# Nanobody design against an Azospirillum DUF3168 domain-containing protein

Target, DUF3168 domain-containing protein from Azospirillum: MSASSWPLQVAVLAALQPALAPVPVLDDVPQGQAFPYVVIGEDTVTDWPMLGDDEAEEIDLTLHVWSRYAGRKEAKHLMAAIKTALHQQPLPVDGQQLATLRFSFETLFVEPDGLTRHGVLRFRALCLSA

Starting nanobody, numbered sequentially along the chain: QLQLVESGGGLVQAGGSLRLSCTASGRVYNVGWFRQGPGKEREFVALIDSYGRFKYYADSVKGRFTISRDNAKNTLYLQMNSLKSEDTAVYYCAAGPDGDAFDYDDLYWGKGTRVTVSS

Backbone model:
């Protein structure tokens, strides 16, 4: 379907794993996963007719931070590290030209258990066929 | 000074529906709903970005609640369907300070509207 969705996810994983070590970065969360962890969540792909070229795709990528540190320090540090690793970084996206990758949105809240901190970050990428 | 005014709360039977509204006194960017049940922490319900293109829901309300907005009226809506007793809470409208963030510690808050779901 999308030419760039999977290659972008691979590139993002490759950038985040060393940046966040030893915190795991996952695309599927096993039952009983220990905190903290980061999840590469759902994306949304839109064909982008930029400059008259039908080969562009805009991808909205969502990342989730899960933390049980008492307070918000751990979640905020992980969210900042994610932004540093991805915002405007020239990630190697196989078979694609990554024209832009920009931070667009974040939120941090506490789950109903009063213990779990959940951060959500959204990035916007523009990918061109190579 | 930005003001947010919620309305539409009330008493409703389980399985019923209710629509909440929140009107802002000025321009708002990312907006959403939180709720606080008896004896509980204030919890996230839903958010919608400035353009209405990105919507995000708490797992407990996915498939039952729909967030929307009318930027021409500076109004945010929450359509609540298939209501359950655990949805009983004071519902708060909240607005982020800019187009990049919607963080609990940095939100502008309304005063809340009470929703009671009876069995």
């Amino acid at each position: 379907m999308s030419a760039s969705s999977w290659p972008l996810q691979v590139a993002v994983l490759a950038a985040l794993q060393p940046a966040l070590a030893p915190v795991p970065v996952l695309d599927d969360v096993p039952q009983g996963q220990a905190f903290p962890y980061v999840v590469i969540g759902e994306d949304t792909v839109t064909d982008w007719p930029m400059l008259g070229d039908d080969e562009a795709e805009e991808i909205d990528l969502t990342l989730h931070v899960w933390s049980r540190y008492a307070g918000r320090k751990e979640a905020k540090h992980l969210m900042a590290a994610i932004k540093t690793a991805l915002h405007q970084q020239p990630l190697p996206v196989d078979g694609q030209q990554l024209a832009t990758l920009r931070f667009s949105f974040e939120t941090l809240f506490v789950e109903p258990d009063g213990l779990t901190r959940h951060g959500v970050l959204r990035f916007r990428a523009l990918c061109l066929s190579a | 000074q930005l003001q947010l005014v919620e309305s539409g709360g009330g008493l409703v039977q389980a399985g019923g529906s209710l629509r909440l509204s929140c009107t802002a006194s000025g321009r708002v960017y990312n907006v959403g709903w939180f709720r606080q049940g008896p004896g509980k922490e204030r919890e996230f319900v839903a958010l919608i970005d400035s353009y209405g293109r990105f919507k995000y829901y708490a797992d407990s309300v996915k498939g039952r609640f729909t967030i929307s907005r009318d930027n021409a009226k500076n109004t945010l809506y929450l359509q609540m369907n298939s209501l359950k007793s655990e949805d009983t809470a004071v519902y708060y409208c909240a607005a982020g300070p800019d187009g990049d963030a919607f963080d609990y510690d940095d939100l502008y808050w309304g005063k809340g509207t009470r929703v009671t779901v009876s069995s």

All structures and effects on binding were computed predictions, not measurements.

## Round 1: K55T/Y104Q

Binder Lys55 and Tyr104 had no assignable contacts, because the starting design could not be placed reliably on the target. The predicted effect of K55T/Y104Q on affinity was beneficial, and the variant became the running best.

Gln104 paired its backbone with target Leu108, packed against Phe109 and hydrogen-bonded to the Val110 backbone. Binder Thr55 made no consistent contact. This pointed to Gln104, although neither substitution was tested alone.

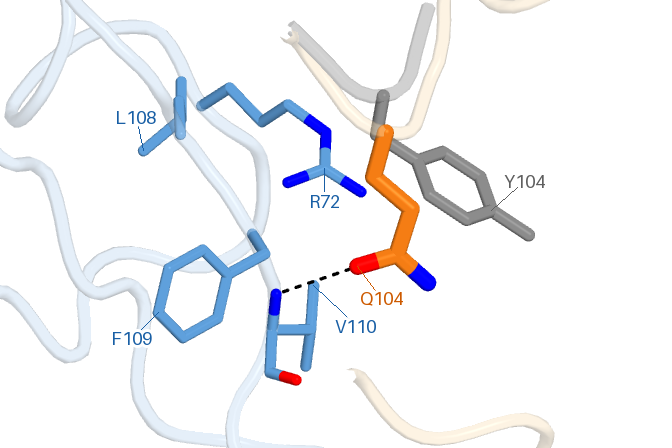
Y104Q beside target Arg72, Leu108, Phe109 and Val110, with the old side chain gray, the new one orange and target residues blue. Throughout, dashed lines are the polar contacts of just the one model drawn; only those that persist from model to model count as bonds in the text.

## Round 2: F54N/D100N

Binder Phe54 lay against target Phe105 and Arg122, while binder Asp100 touched target Phe103 and paired backbones with Glu106. Predicted binding under F54N/D100N was impaired, so the running best stood.

Asn100 kept the same contacts. Asn54 and the binder's Thr55 backbone hydrogen-bonded to target Arg122, but these bonds probably could not replace the lost aromatic packing.

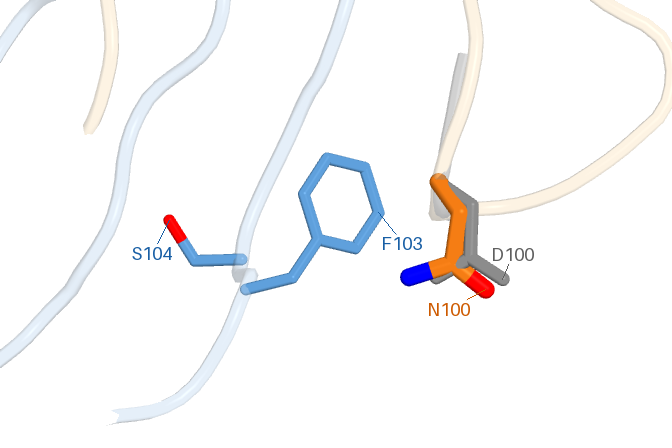
D100N beside target Phe103 and Ser104.

## Round 3: N30P/D100N/A101N

Binder Asn30 rested on target Phe105, Asp100 met target Phe103 and Glu106, and Ala101 grazed target Phe105 and Glu106. Making these substitutions sent predicted binding sharply down, and they were set aside.

No reliable pose remained, so contacts could not explain the drop.

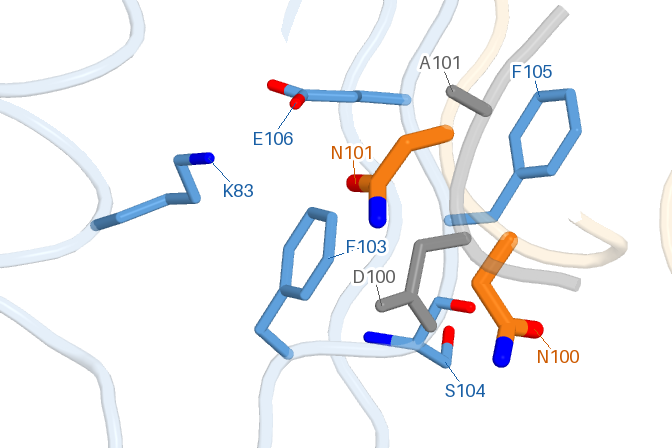
D100N/A101N near target Lys83 and Phe103 through Glu106.

## Round 4: D98Q/A101N/D105E

Binder Asp98 had no stable partner, Ala101 brushed target Phe105 and Glu106, and binder Asp105 packed and formed a salt bridge with target Arg72. For D98Q/A101N/D105E, the model expected binding to rise, and all three were carried forward.

The new residues behaved much like the old. Elsewhere, binder Asp49 gained packing on target Phe105, Arg53 lost its salt bridge to target Asp60, and Asp100 left target Phe103. These changes did not clearly explain the gain.

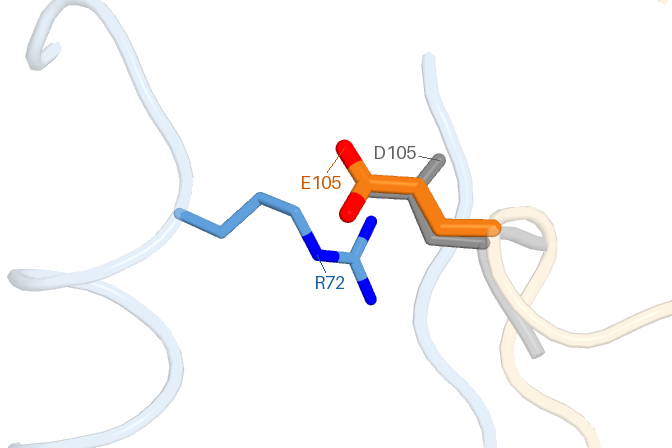
D105E beside target Arg72.

## Round 5: N30P/V31M/D100N

Binder Asn30 touched target Phe105, Val31 had no lasting contact, and Asp100 paired backbones with target Glu106. N30P/V31M/D100N was flagged by the prediction as probably tighter than the running best, and replaced it.

Pro30 stayed on target Phe105, Asn100 regained target Phe103, and Met31 found no partner. Binder Asn101 now packed and hydrogen-bonded with target Glu106, and Arg53 recovered target Asp60. Every substitution from round 3 was now present, so their effect apparently depended on the accompanying V31M, D98Q or D105E.

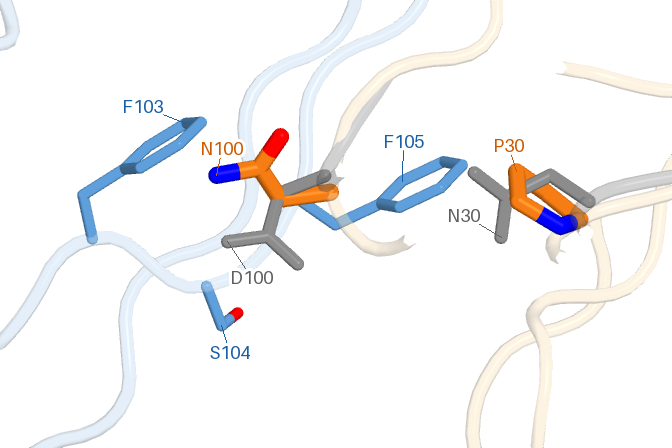
N30P/D100N beside target Phe103, Ser104 and Phe105.

## Round 6: G99E/N101S/Q104E

Binder Gly99 skimmed target Phe105, Asn101 bonded to target Glu106, and Gln104 engaged target Leu108 through Val110. The variant's predicted affinity roughly matched the running best, which was retained.

Glu99 had no steady contact and Ser101 lost the hydrogen bond, while Glu104 preserved the glutamine's contacts. Binder Asp103 gained a hydrogen bond to the target's Leu108 backbone but approached its like-charged Glu106. Gains and losses may have cancelled.

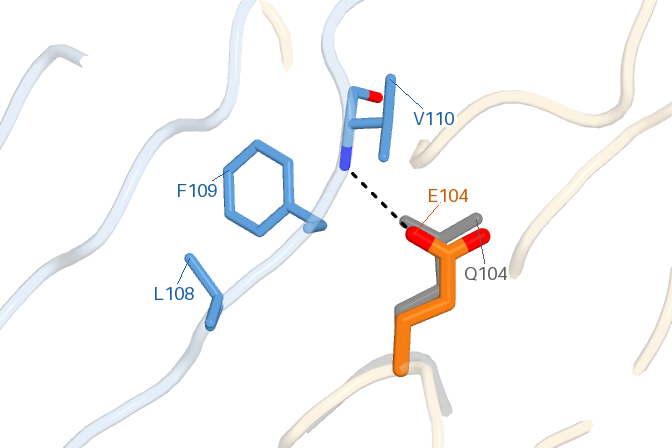
Q104E beside target Leu108, Phe109 and Val110.

## Round 7: F54V/G99A/N100Y

Binder Phe54 covered target Phe105 and Arg122, Gly99 lightly touched target Phe105, and Asn100 met target Phe103 and Glu106. The predicted effect on affinity was strongly detrimental, and the variant was dropped.

It could not be placed with confidence. Valine may have been too short to replace the ring, or the larger residues at binder positions 99 and 100 may have distorted their loop.

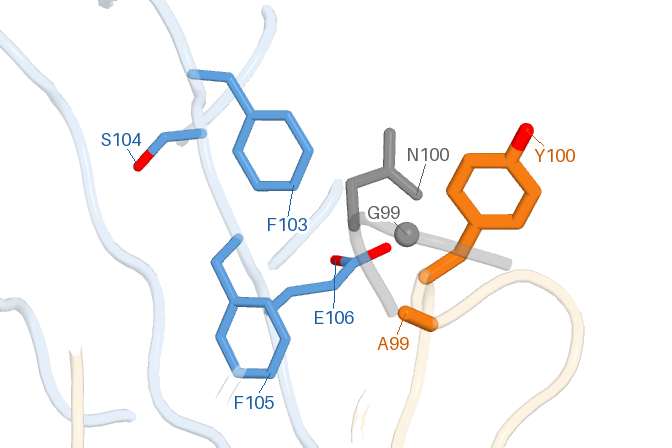
G99A/N100Y overlaid on the earlier pose, with target Phe103 through Glu106.

## Round 8: P30M/F54W/Q104A

Binder Pro30 and Phe54 shared target Phe105, Phe54 also reached target Arg122, and Gln104 lay along target Leu108 through Val110. Modelled binding under P30M/F54W/Q104A was greatly impaired, leaving the running best unchanged.

The pose shifted. Met30 still touched target Phe105, Trp54 met target Ser104, Phe105 and Arg124, and Ala104 lost the bond to target Val110. Despite some new contacts elsewhere, binder Arg53 lost its salt bridges to target Glu58 and Asp60. The bulkier tryptophan may have displaced the binder.

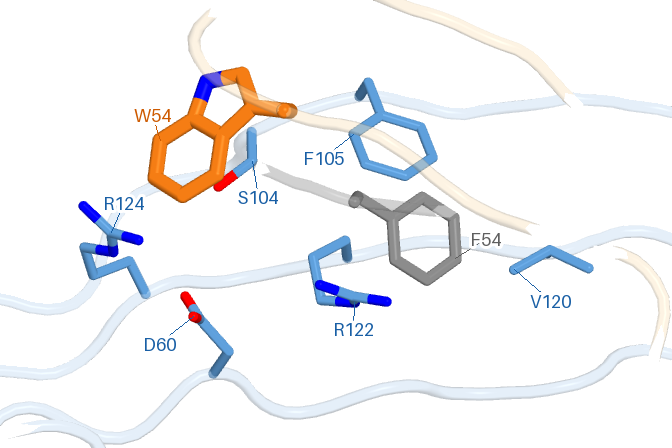
F54W among target Asp60, Ser104, Phe105, Val120, Arg122 and Arg124.

## Round 9: L47Q/N100W/D103Y

Binder Leu47 sat against target Phe105 and Thr107, Asn100 met target Phe103 and Glu106, and binder Asp103 formed salt bridges with target Arg72 and Lys76. With these substitutions, expected binding went far down, and none was kept.

No dependable pose emerged. Plausible causes included losing the acid beside two positive residues, making a hydrophobic contact polar, and crowding the loop with tryptophan.

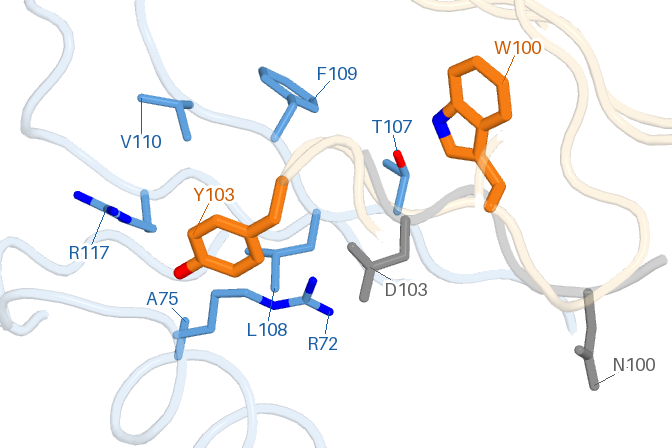
N100W/D103Y overlaid on the earlier pose, near target Arg72 and Thr107 through Val110.

## Round 10: Y56S/N101K/Q104L

Binder Tyr56 nestled among target His64, Phe109, His118 and Val120. Binder Asn101 bonded to target Glu106, and Gln104 engaged target Leu108 through Val110. For Y56S/N101K/Q104L, the model expected binding to fall steeply, so the running best stayed.

The variant's placement was uncertain. Serine probably could not cover the tyrosine's broad patch, and leucine offered no side-chain hydrogen bonding.

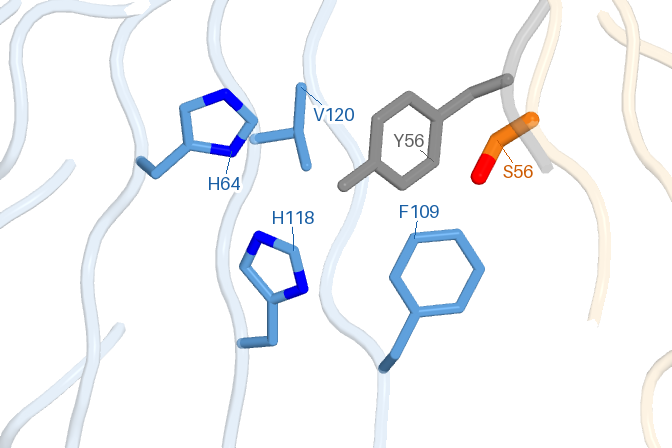
Y56S among target His64, Phe109, His118 and Val120.

## Round 11: F54I/F102Y/E105Q

Binder Phe54 packed against target Phe105 and Arg122. Binder Phe102 also touched target Phe105, while its backbone bonded to Glu106, Thr107 and Leu108. Binder Glu105 formed a salt bridge with target Arg72. The prediction flagged this set as probably much looser than the running best, and it was discarded.

Without a trustworthy pose, the lost ring, the added hydroxyl and the neutralized charge all remained possible causes.

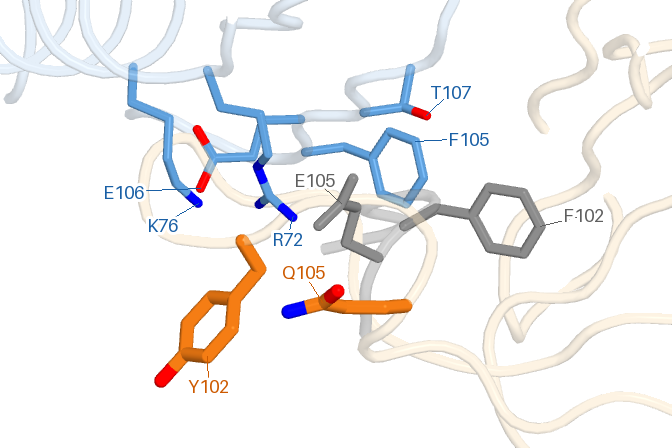
F102Y/E105Q overlaid on the earlier pose, with target Arg72, Lys76 and Phe105 through Thr107.

## Round 12: R53W/F102Q/Q104W

Binder Arg53 bridged to target Glu58 and Asp60 while lying against the like-charged Arg124. Binder Phe102 and Gln104 lined the target strand from Phe105 to Val110. The variant's computed affinity decreased greatly relative to the running best, which was kept.

No convincing complex was found. Losing the Phe102 ring or accommodating two tryptophans may have disturbed the fit.

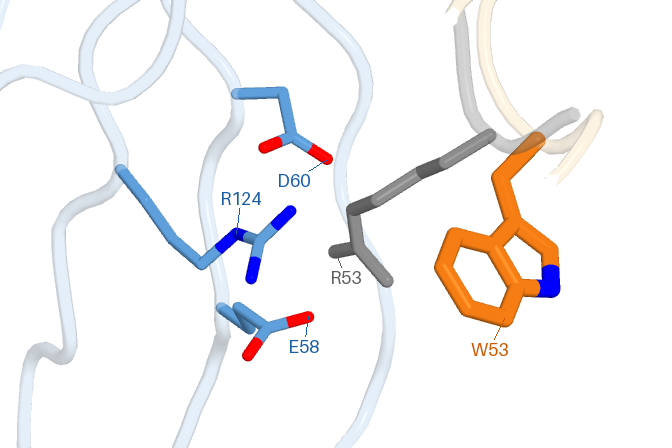
R53W overlaid on the earlier pose, with target Glu58, Asp60 and Arg124.

## Round 13: R53N/N100D/D103G

Binder Arg53 paired with target Glu58 and Asp60, Asn100 with target Phe103 and Glu106, and Asp103 with target Arg72 and Lys76. The expected effect on affinity was severely detrimental, and the set was not adopted.

The pose was unresolved. Aspartate had been tolerated at binder position 100 earlier, so suspicion fell more on the lost salt bridges and glycine's added flexibility.

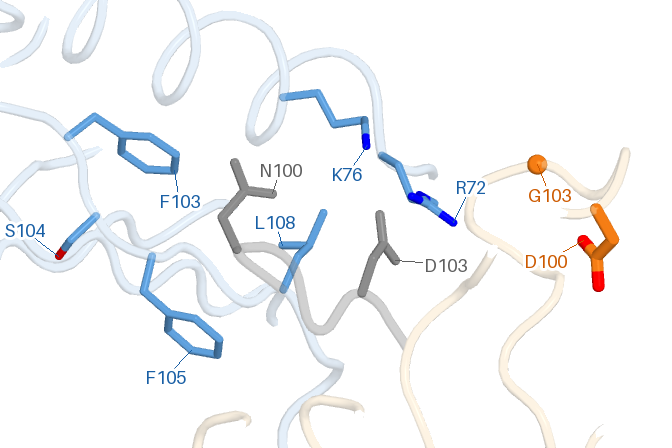
N100D/D103G overlaid on the earlier pose, near target Arg72, Lys76, Phe103 and Leu108.

## Round 14: L47N/N100Q/F102A

Binder Leu47 and Phe102 both contacted target Phe105 and Thr107, while Asn100 met target Phe103 and Glu106. Predicted binding under L47N/N100Q/F102A was heavily impaired, and the running best remained.

The binder had no reliable placement. Removing two hydrophobic side chains from around target Phe105 was a likely cause.

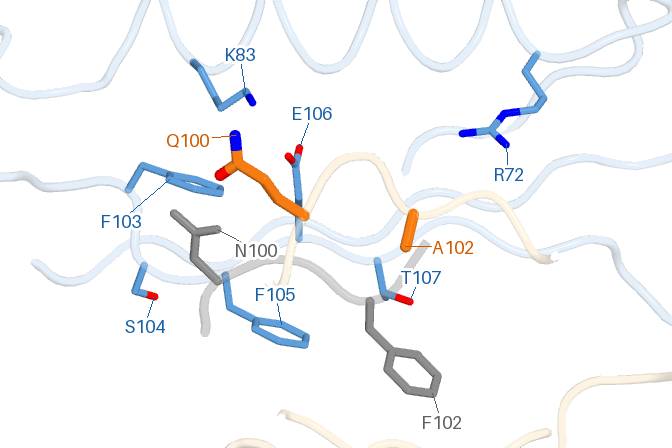
N100Q/F102A overlaid on the earlier pose, with target Arg72, Lys83 and Phe103 through Thr107.

## Round 15: D49T/Y51N/N101S

Binder Asp49 touched target Phe105, Tyr51 had no persistent contact, and Asn101 packed and bonded with target Glu106. Making these substitutions sent predicted binding up, and the variant became the running best.

Thr49 kept the packing, Asn51 had no steady partner, and Ser101 only grazed target Phe105 and Glu106. Neutral threonine may have suited the aromatic surface better than a charged aspartate, though its contribution was not isolated.

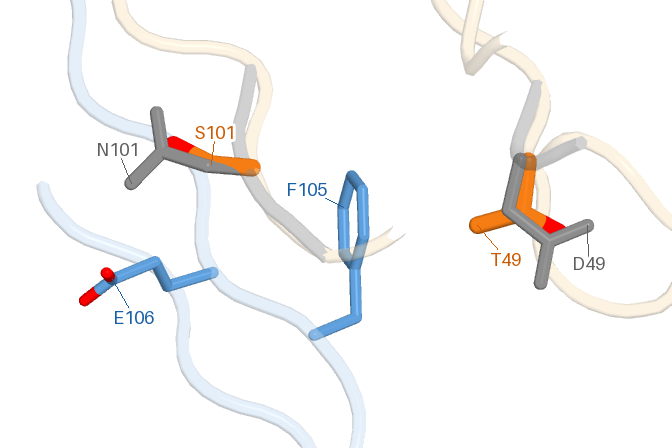
D49T/N101S beside target Phe105 and Glu106.

## Round 16: F102L/E105D

Binder Phe102 rested on target Phe105 and bonded along that strand, while binder Glu105 by now only packed against target Arg72. For F102L/E105D, the model expected binding to fall, and the pair was not kept.

Leu102 retained the packing and backbone bonds, and binder Asp105 formed salt bridges with target Arg72 and Lys76. The contacts therefore did not explain the loss, though leucine may have fitted less well than a flat ring.

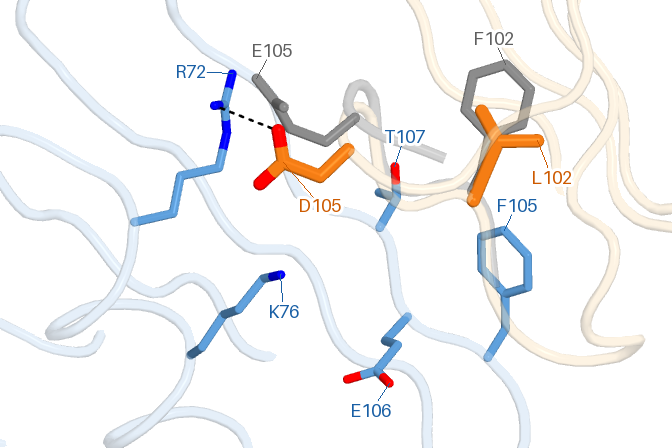
F102L/E105D beside target Arg72, Lys76 and Phe105 through Thr107.

## Final design and what the predictions favored

The overall best came from round 15: QLQLVESGGGLVQAGGSLRLSCTASGRVYPMGWFRQGPGKEREFVALITSNGRFTYYADSVKGRFTISRDNAKNTLYLQMNSLKSEDTAVYYCAAGPQGNSFDQEDLYWGKGTRVTVSS

It carried N30P/V31M/D49T/Y51N/K55T/D98Q/D100N/A101S/Y104Q/D105E, with a confidently modelled interface and far better predicted binding than the start.

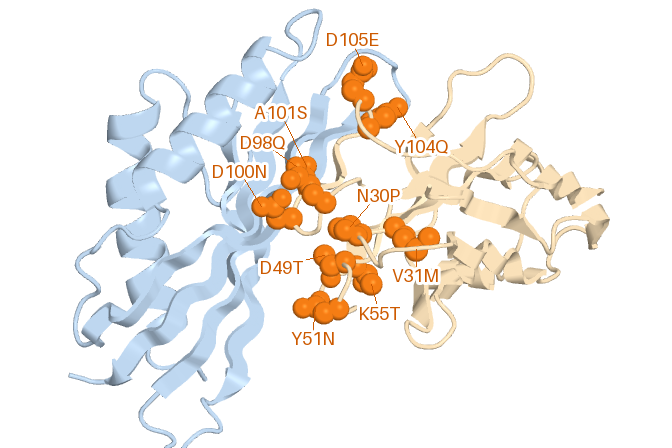
The final complex, with the target pale blue, the binder pale orange and side chains differing from the start as orange spheres.

The predictions favored a binder loop whose Asn100, Phe102 and Gln104 paired backbones with the target strand at Glu106 and Leu108. Binder position 104 suited glutamine or glutamate, both of which bonded to target Val110. Acidic residues faced the target's positive patch, with binder Asp103 bridging to Arg72 and Lys76, and binder Glu105 packing against Arg72.

They also favored largely hydrophobic cover for two target rings. Binder Pro30, Leu47, Thr49, Phe54 and Phe102 surrounded target Phe105, while binder Phe44 and Tyr56 met target Phe109. Salt bridges from binder Arg53 and the hydrogen bond from position 101 appeared dispensable, since the final design lacked them.

Because substitutions always came in groups, the cautions were tentative. The predictions disfavored binders that replaced Phe54 or Phe102, even with other aromatics, made Leu47 polar, shrank Tyr56, removed the Asp103 charge or put a large ring at position 100.